# Editing an antibody Fv against a DUF559 domain

Target, a DUF559 domain-containing protein from Betaproteobacteria (possibly one domain of it): MQRISPQSRNFSRQLRSKMTDAESHLWRRLRGRQIDGLKFRRQHPVGKFILDFACIEVKLAIEVHGGQHGELLTSDRTRTEWLEQQGWKILRFWNNEVLQNTGDVVEQIHRTITVSLNLNTPSP

Starting antibody Fv: VH: QVQLVQSGAEVKKPGASVKVSCKASGYTFTDFMIHWVRQAPGQGLEYMGWINPNNGNANYAQKFQGRVTMTRDTSISTVYMEVRRLRSDDTAVYYCATEVDDEDVWGQGTLVTVSS VL: DIVMTQSPSSLSASVGDRVTITCRASQNILKYLHWYQHEPGKAPKLLIYAASSLYGGVTSRFSGSGSGTDFTLTISTLQPEDFATYYCLQDLYFPDTFGGGTKVDIK

A model of the two together, with the target as the first chain:
Amino acid sequence: MQRISPQSRNFSRQLRSKMTDAESHLWRRLRGRQIDGLKFRRQHPVGKFILDFACIEVKLAIEVHGGQHGELLTSDRTRTEWLEQQGWKILRFWNNEVLQNTGDVVEQIHRTITVSLNLNTPSP
Amino acid sequence: QVQLVQSGAEVKKPGASVKVSCKASGYTFTDFMIHWVRQAPGQGLEYMGWINPNNGNANYAQKFQGRVTMTRDTSISTVYMEVRRLRSDDTAVYYCATEVDDEDVWGQGTLVTVSS
Amino acid sequence: DIVMTQSPSSLSASVGDRVTITCRASQNILKYLHWYQHEPGKAPKLLIYAASSLYGGVTSRFSGSGSGTDFTLTISTLQPEDFATYYCLQDLYFPDTFGGGTKVDIK
Repeated sequence: MQRISPQSRNFSRQLRSKMTDAESHLWRRLRGRQIDGLKFRRQHPVGKFILDFACIEVKLAIEVHGGQHGELLTSDRTRTEWLEQQGWKILRFWNNEVLQNTGDVVEQIHRTITVSLNLNTPSP
Repeated sequence: QVQLVQSGAEVKKPGASVKVSCKASGYTFTDFMIHWVRQAPGQGLEYMGWINPNNGNANYAQKFQGRVTMTRDTSISTVYMEVRRLRSDDTAVYYCATEVDDEDVWGQGTLVTVSS
Repeated sequence: DIVMTQSPSSLSASVGDRVTITCRASQNILKYLHWYQHEPGKAPKLLIYAASSLYGGVTSRFSGSGSGTDFTLTISTLQPEDFATYYCLQDLYFPDTFGGGTKVDIK
């Protein structure tokens, strides 16, 4: 039994999705290939889920959540497990982290990408 | 083509207010933040803050907190920047700017002159 | 606020010269350093973003380097149209902050 309605959630996100302040703030740092020349996409579908931001080349998903205590932790775990089975790495940040500690958020994203690039790039 | 067009030059007395408009076209207005920057005569560029046109929320550099208000009207794809209690050192060219789909776009600038 | 210390504040150079402008951040800003060209009466024009990436349509005479706190803009072969004031900008930490500017006068 699915606890999330994938078709309903997908269409709802696609039809109503406008970026929050935090998402807009973070997108300014991800766009334009600003991190190691990698392309990030907004609202990227993977299976039944829509990722807030995604870098397909290194399979990195970035999710920005309202509040410090997400309301459906079990739902988040199920989503994470499925995406990880598909080879995705997921970073999650709270809205206030993005708005108040942008540099730390971006630095963590940059470090995660650096590790992924080293693992995915063979030695000469 | 992404474009920001600002309202015309203004002359104000100290203590008055000024409201500069910035009309966006060529993109989805509510998807991208708009920033405000000014340059006083003989000075460098100075960042003022941003507005999110989707929800009307704004954030101001501390120097401008309490005197500057940014608003928007989504029906005409326009943001406004108001400076209250003007002083002579608020004389500057005021710019709006945005970053859309890898484009860096600026308005043409609005000269605000505050003279006693 | 992040302080951006830009030097020199002005310089004079001849057409064909190699020009170097530096910018130092008061704390680590990774590569979130952008270079703008500003001519009187015009809006600022983005040249280099993310420390070293050339903005679309900008001549390759401009290049940028650096990361962390120390950054450099280089004009490889100065041309008459490069007479302008140049600004660095950091946008990793709110508020965005500009350097003090470098005025380039051509002899």

The site was largely helical and rich in arginine. One stretch ran from R16 to I35, including D21 and the basic group R28, R29 and R31. It was joined by loop residue R42 and a helical patch formed by T102, G103, V106, E107 and H110.

Antibody residues are marked HC (heavy chain) or LC (light chain) and numbered sequentially along each chain, and unmarked residues belong to the target. All structures and outcomes came from comparing computed models of the complex, and none was measured. Each candidate was judged against the parent sequence, meaning the best design up to that point.

## 1. HC N54D and LC L92Q

HC N54, in CDR-H2, rested against K18, while LC L92, in CDR-L3, lay over G103 and V106. The candidate ranked far worse, and the parent stayed.

The model could not place the antibody reliably, leaving no new contacts to read. A polar glutamine may have suited the nonpolar G103/V106 surface poorly, but the two edits could not be separated.

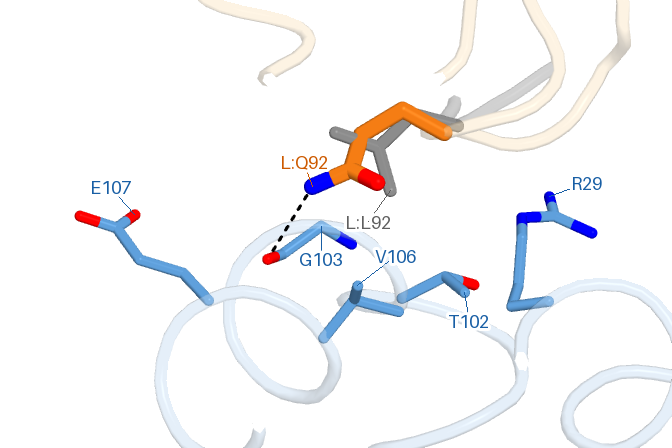
LC L92Q near target R29, G103, V106 and E107, with the old side chain gray, the new one orange and target residues blue. The close-ups each come from a single predicted structure, whose polar contacts are dashed; only those that persist from model to model count as bonds in the text.

## 2. LC L92R

Here only the leucine covering G103 and V106 was replaced. This ranked far worse and was dropped.

No dependable binding geometry emerged, and this time a single edit was responsible. Arginine probably gave up a snug hydrophobic fit while bringing positive charge close to R29.

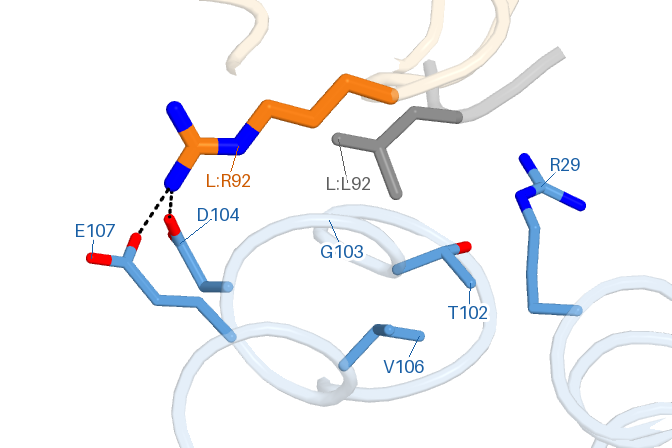
LC L92R with target R29, T102, G103, D104, V106 and E107.

## 3. HC W50Y/D102V

HC W50, in CDR-H2, leaned on D21. HC D102, in CDR-H3, formed a salt bridge with R31 and a hydrogen bond to the G32 backbone. With both replaced, the design ranked far worse and was discarded.

Its placement was uncertain. Tyrosine offers less ring surface than tryptophan, and valine's side chain can make neither polar interaction, so either loss could have mattered.

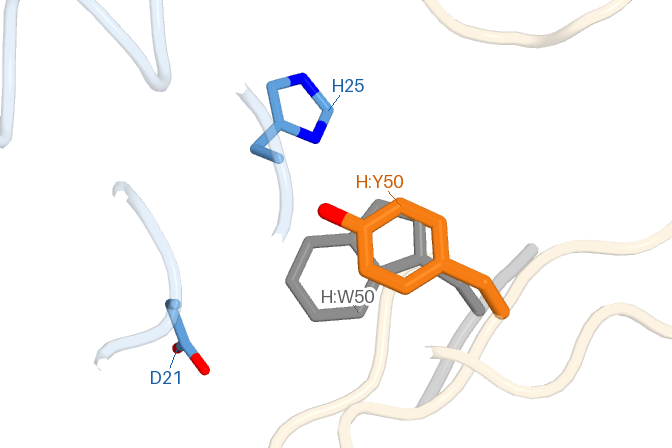
HC W50Y beside target D21 and H25.

## 4. HC E99D/E103R and LC D96N

HC E99 (CDR-H3) and LC D96 (CDR-L3) both formed salt bridges with R28, while HC E103 only grazed R31. The result ranked far worse, leaving the parent in place.

The prediction did not settle on a complex. Shortening one acid, neutralizing another and reversing a third plausibly spoiled the electrostatic match to these arginines.

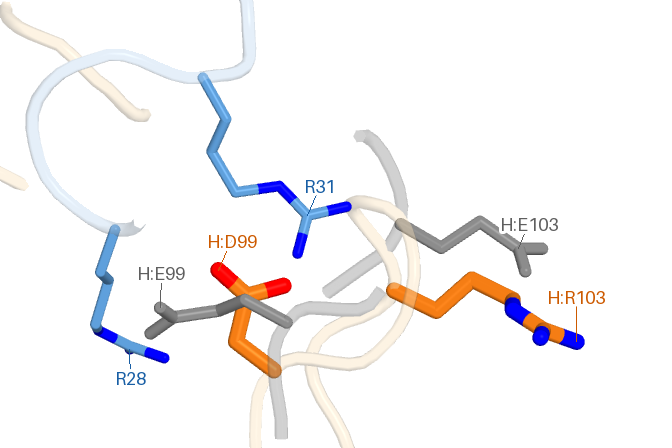
HC E99D/E103R with target R28 and R31.

## 5. HC T30S/D102V and LC Y93I

HC T30, in CDR-H1, hydrogen-bonded to K18, HC D102 engaged R31 and G32, and LC Y93 sat against G103. This combination also ranked far worse and was set aside.

There was no trustworthy structure to inspect. Sharing HC D102V with candidate 3 made that edit a suspect, although it was never tested alone.

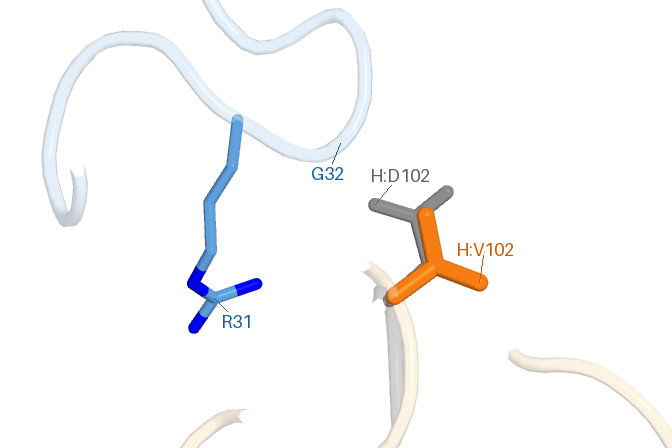
HC D102V near target R31 and G32.

## 6. HC N54H and LC D91T/Y93E

HC N54 touched K18 and LC Y93 touched G103. LC D91, in CDR-L3, lay against R28, formed a salt bridge with it and hydrogen-bonded to R29 through its own backbone. The candidate ranked better and became the parent sequence.

HC H54 still met K18. LC T91 gave up the salt bridge but kept the other interactions, and LC E93 hydrogen-bonded to the G103 backbone. Elsewhere, the backbone of HC D101 gained a hydrogen bond to R31. With HC E99 and LC D96 still present, R28 may not have needed another acid, though no edit could be credited individually.

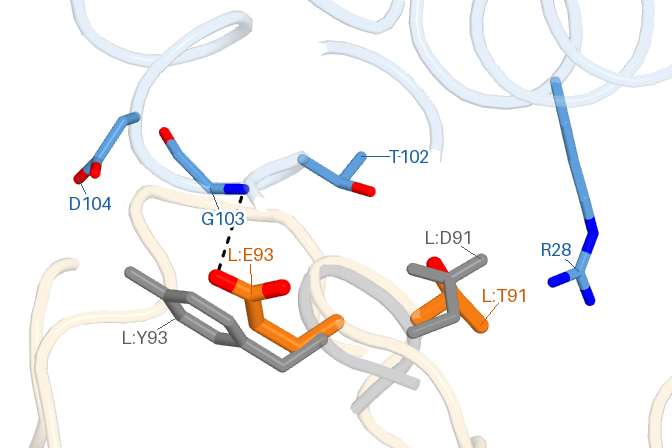
LC D91T/Y93E with target R28, T102, G103 and D104.

## 7. LC L30N/Y49R

In the new parent, LC L30 of CDR-L1 contacted V106, and framework residue LC Y49 just brushed G32. Changing them gave a design that ranked far worse, so neither edit was kept.

LC N30 only skimmed E107 and H110. LC R49 reached Q34 but put its positive charge near R31. Repulsion there and lost hydrophobic cover on V106 were both plausible causes.

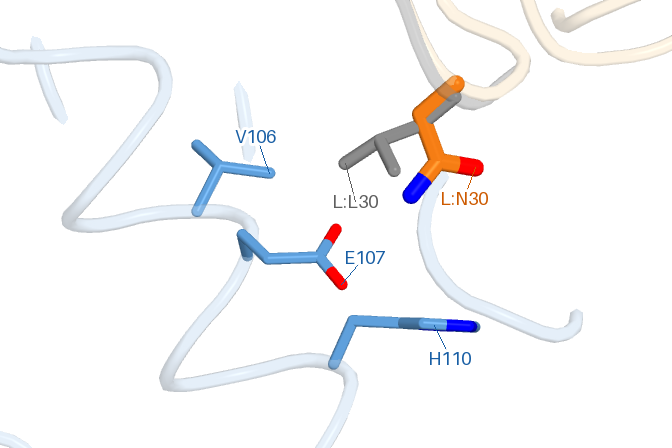
LC L30N near target V106, E107 and H110.

## 8. HC N57P/E99I and LC L30S

HC N57, in CDR-H2, hydrogen-bonded to D21. HC E99 now formed salt bridges with R28 and R31, and LC L30 touched V106. The candidate ranked far worse and went no further.

The model found no convincing arrangement. Proline lacks a hydrogen-bond donor, isoleucine lacks charge and serine offers little nonpolar surface, so three parts of the interface may have suffered together.

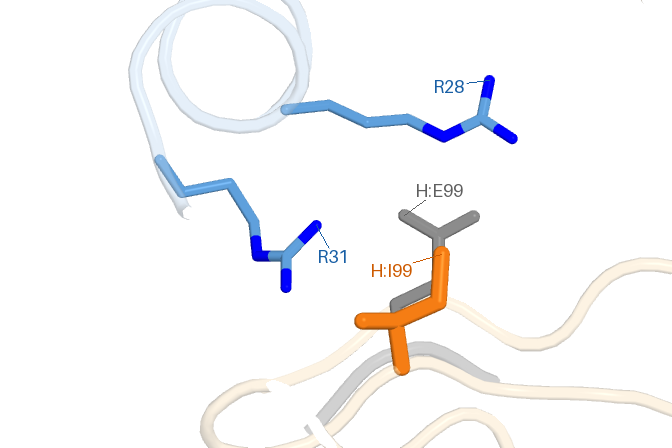
HC E99I near target R28 and R31, with the variant laid onto the earlier design's pose.

## 9. HC F32D

HC F32, in CDR-H1, had no consistent contact with the target. With aspartate there, the design ranked better and took over as parent.

HC D32 formed a salt bridge with R42. The HC D31 backbone also gained a hydrogen bond to R42, and HC H35 gained one to R28. This edit alone earned the credit, probably by turning an idle position into a partner for a nearby arginine.

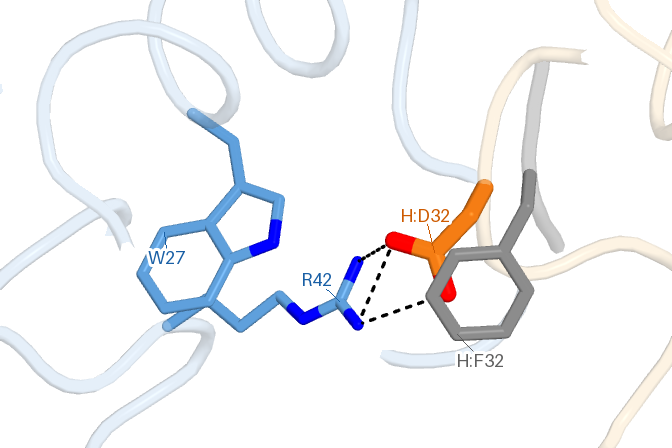
HC F32D with target W27 and R42.

## 10. HC D102S and LC A50L

By now HC D102 only brushed R31 and G32, while LC A50, in CDR-L2, sat against Q34. The pair ranked far worse and was rejected.

HC S102 remained marginal and LC L50 still met Q34, but contacts shifted elsewhere. HC D32 switched from R42 to R31, HC D31 took up the R42 salt bridge, and HC E99 lost its packing against R28. The bulkier leucine may have nudged the antibody, though the serine could also have contributed.

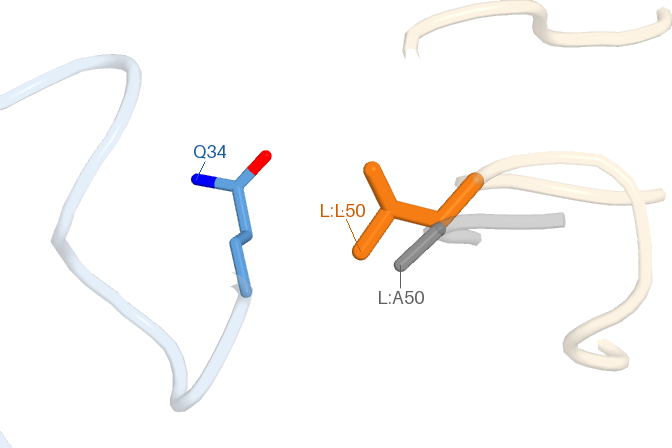
LC A50L beside target Q34.

## 11. HC D32F/H54N/E99D

Two of these edits restored starting residues, replacing HC D32, paired with R42, and HC H54, next to K18. The third shortened HC E99, which lay along R28 and R31 and formed a salt bridge with R28. The design ranked worse, and the parent held.

HC F32 was idle again, HC N54 made only glancing contact, and the HC D31 backbone lost R42. HC D99 paired with R31 instead of R28, as did HC D102. Aspartate seemed too short for R28, but undoing HC F32D could itself have explained the decline.

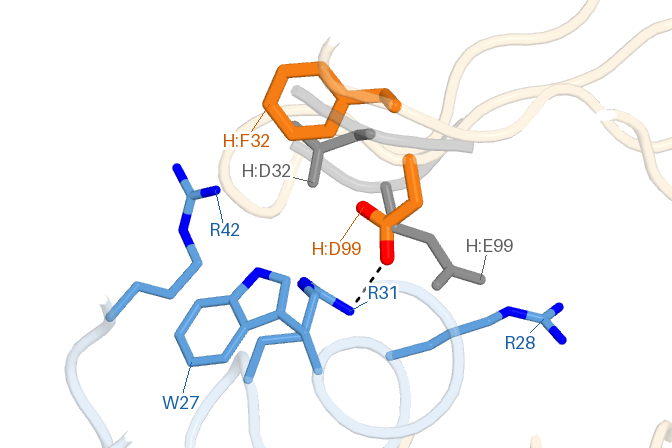
HC E99D/D32F with target W27, R28, R31 and R42.

## 12. HC N52S/D102E and LC A50G

HC N52, in CDR-H2, hydrogen-bonded to D21, HC D102 lightly touched R31 and G32, and LC A50 met Q34. This set ranked far worse and was not carried forward.

HC S52 and LC G50 made no steady contacts, and HC E102 merely grazed G32. HC D31 and HC D32 also lost their bonds to R42. The smaller serine and glycine probably fell short of their partners.

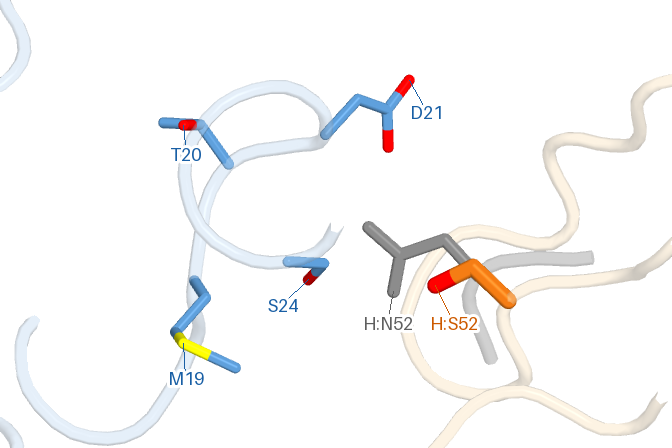
HC N52S near target M19, T20, D21 and S24.

## 13. HC N55T/E103D

HC N55, in CDR-H2, hydrogen-bonded to D21, and HC E103 sat at the fringe near R31. The candidate ranked better, making it the new parent.

HC T55 kept the hydrogen bond and added close packing against D21, while HC D103 stayed peripheral. HC T30 and HC D31 gained hydrogen bonds to the S17 backbone. Threonine's combination of hydroxyl and methyl groups offered the likelier explanation, although it was not isolated.

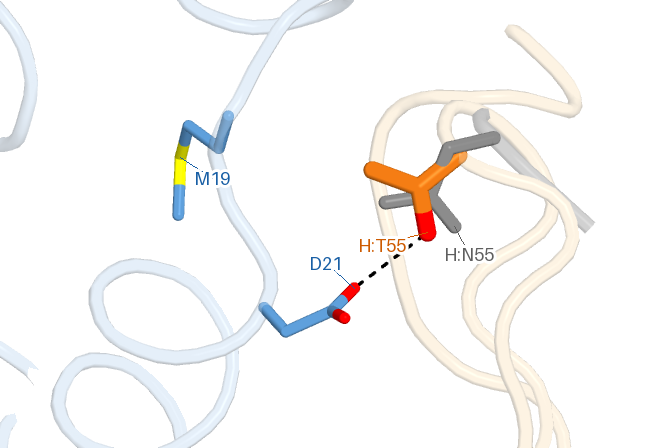
HC N55T with target M19 and D21.

## 14. HC D103S

This edit removed the charge from HC D103, which had only slight contact with R31. It ranked about the same, so the parent kept its aspartate.

The serine was equally remote, suggesting that an acid at this edge position contributed little.

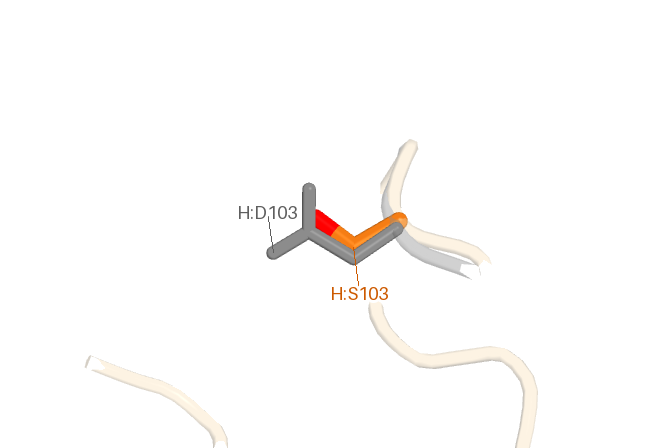
HC D103S, with no target residue close enough to be drawn.

## 15. HC H35Q/E99W

HC H35, in CDR-H1, lay against R28 and hydrogen-bonded to it. HC E99 supplied a salt bridge to the same arginine and also touched R31. Replacing both ranked worse, and the edits were dropped.

HC Q35 retained only the hydrogen bond, while HC W99 lay against R31 and G32. Contacts appeared elsewhere, including HC M33 with R28, but others to S17, D21 and R31 disappeared. The added bulk apparently did not make up for the lost charge pairing.

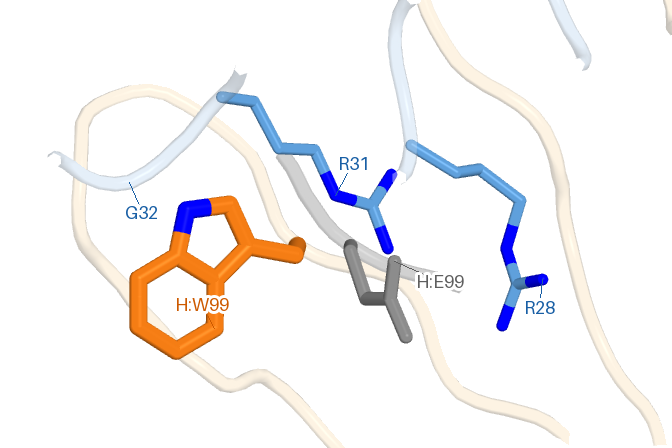
HC E99W with target R28, R31 and G32.

## 16. HC T30N and LC L92F

HC T30 rested on S17 and hydrogen-bonded to its backbone. LC L92 covered G103 and V106, with a backbone hydrogen bond to R29. The outcome was a design that ranked worse, so the parent remained.

LC F92 extended to E107 but lost the R29 bond. HC N30 had no stable contact, and neighboring HC D31 and HC D32 lost their bonds to S17 and R42. The loosened CDR-H1 could have explained the result as readily as the larger ring.

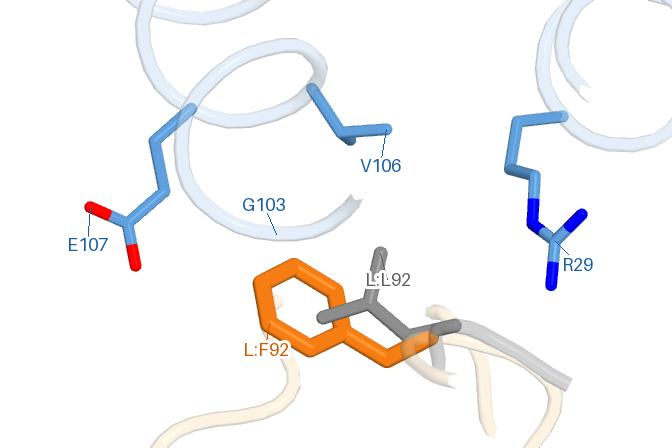
LC L92F with target R29, G103, V106 and E107.

## 17. HC N52F/N57K

Both asparagines hydrogen-bonded to D21, and HC N52 also bonded to the M19 backbone. The candidate ranked far worse and was not adopted.

HC F52 spread across M19, T20, D21 and S24 without those hydrogen bonds. HC K57 hardly reached D21 despite its opposite charge, and contacts from HC T30, HC W50 and HC H54 were lost. Well-placed hydrogen bonds seemed to matter more here than bulk or charge.

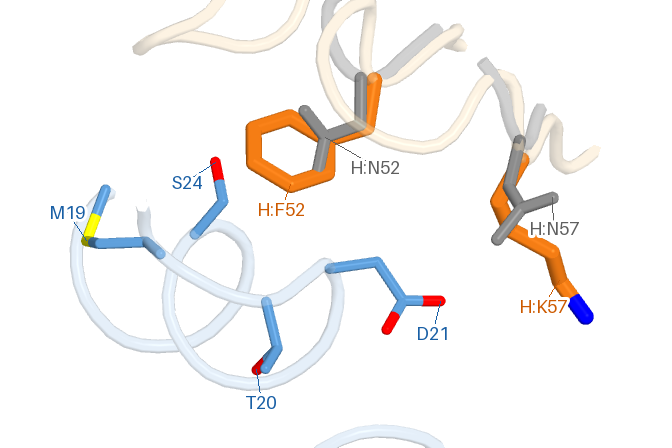
HC N52F/N57K with target M19, T20, D21 and S24.

## The best design and what the target wants

Candidate 13 was the overall best, carrying HC F32D/N54H/N55T/E103D and LC D91T/Y93E. It ranked far better than the start, with a confidently predicted interface.

Final sequence: VH: QVQLVQSGAEVKKPGASVKVSCKASGYTFTDDMIHWVRQAPGQGLEYMGWINPHTGNANYAQKFQGRVTMTRDTSISTVYMEVRRLRSDDTAVYYCATEVDDDDVWGQGTLVTVSS VL: DIVMTQSPSSLSASVGDRVTITCRASQNILKYLHWYQHEPGKAPKLLIYAASSLYGGVTSRFSGSGSGTDFTLTISTLQPEDFATYYCLQTLEFPDTFGGGTKVDIK

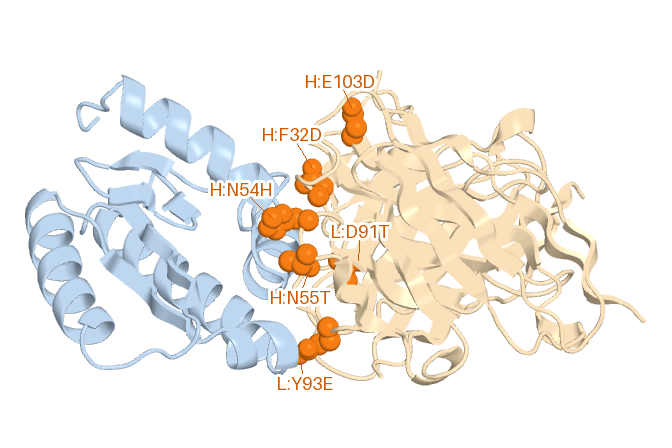
The final complex, with the target pale blue, the binder pale orange and side chains that differ from the start as orange spheres.

The predictions favored acids placed within reach of the arginines: HC D32 for R42, and HC E99 and LC D96 for R28, supported by HC H35. Charge was dispensable at HC 103, and threonine could replace aspartate at LC 91. Around D21, they favored compact hydrogen-bond donors at HC N52, HC T55 and HC N57, flanked by HC M33 and HC W50. HC T30, HC D31 and HC H54 held the S17 backbone.

On the light chain, the models favored leucine at LC 92 over G103 and V106, with LC E93 bonding to the G103 backbone, LC Y32 spanning R29, Q34 and V106, and a small alanine at LC 50 against Q34.

The predictions argued against adding arginine near the basic patch, placing polar side chains against V106, disturbing HC E99 or trading the D21 hydrogen bonds for bulk. Every candidate that changed HC D102 also ranked far worse, though always alongside other edits. Most of these preferences came from combined edits, and the firmest single-edit lessons were to favor aspartate at HC 32 and avoid arginine at LC 92.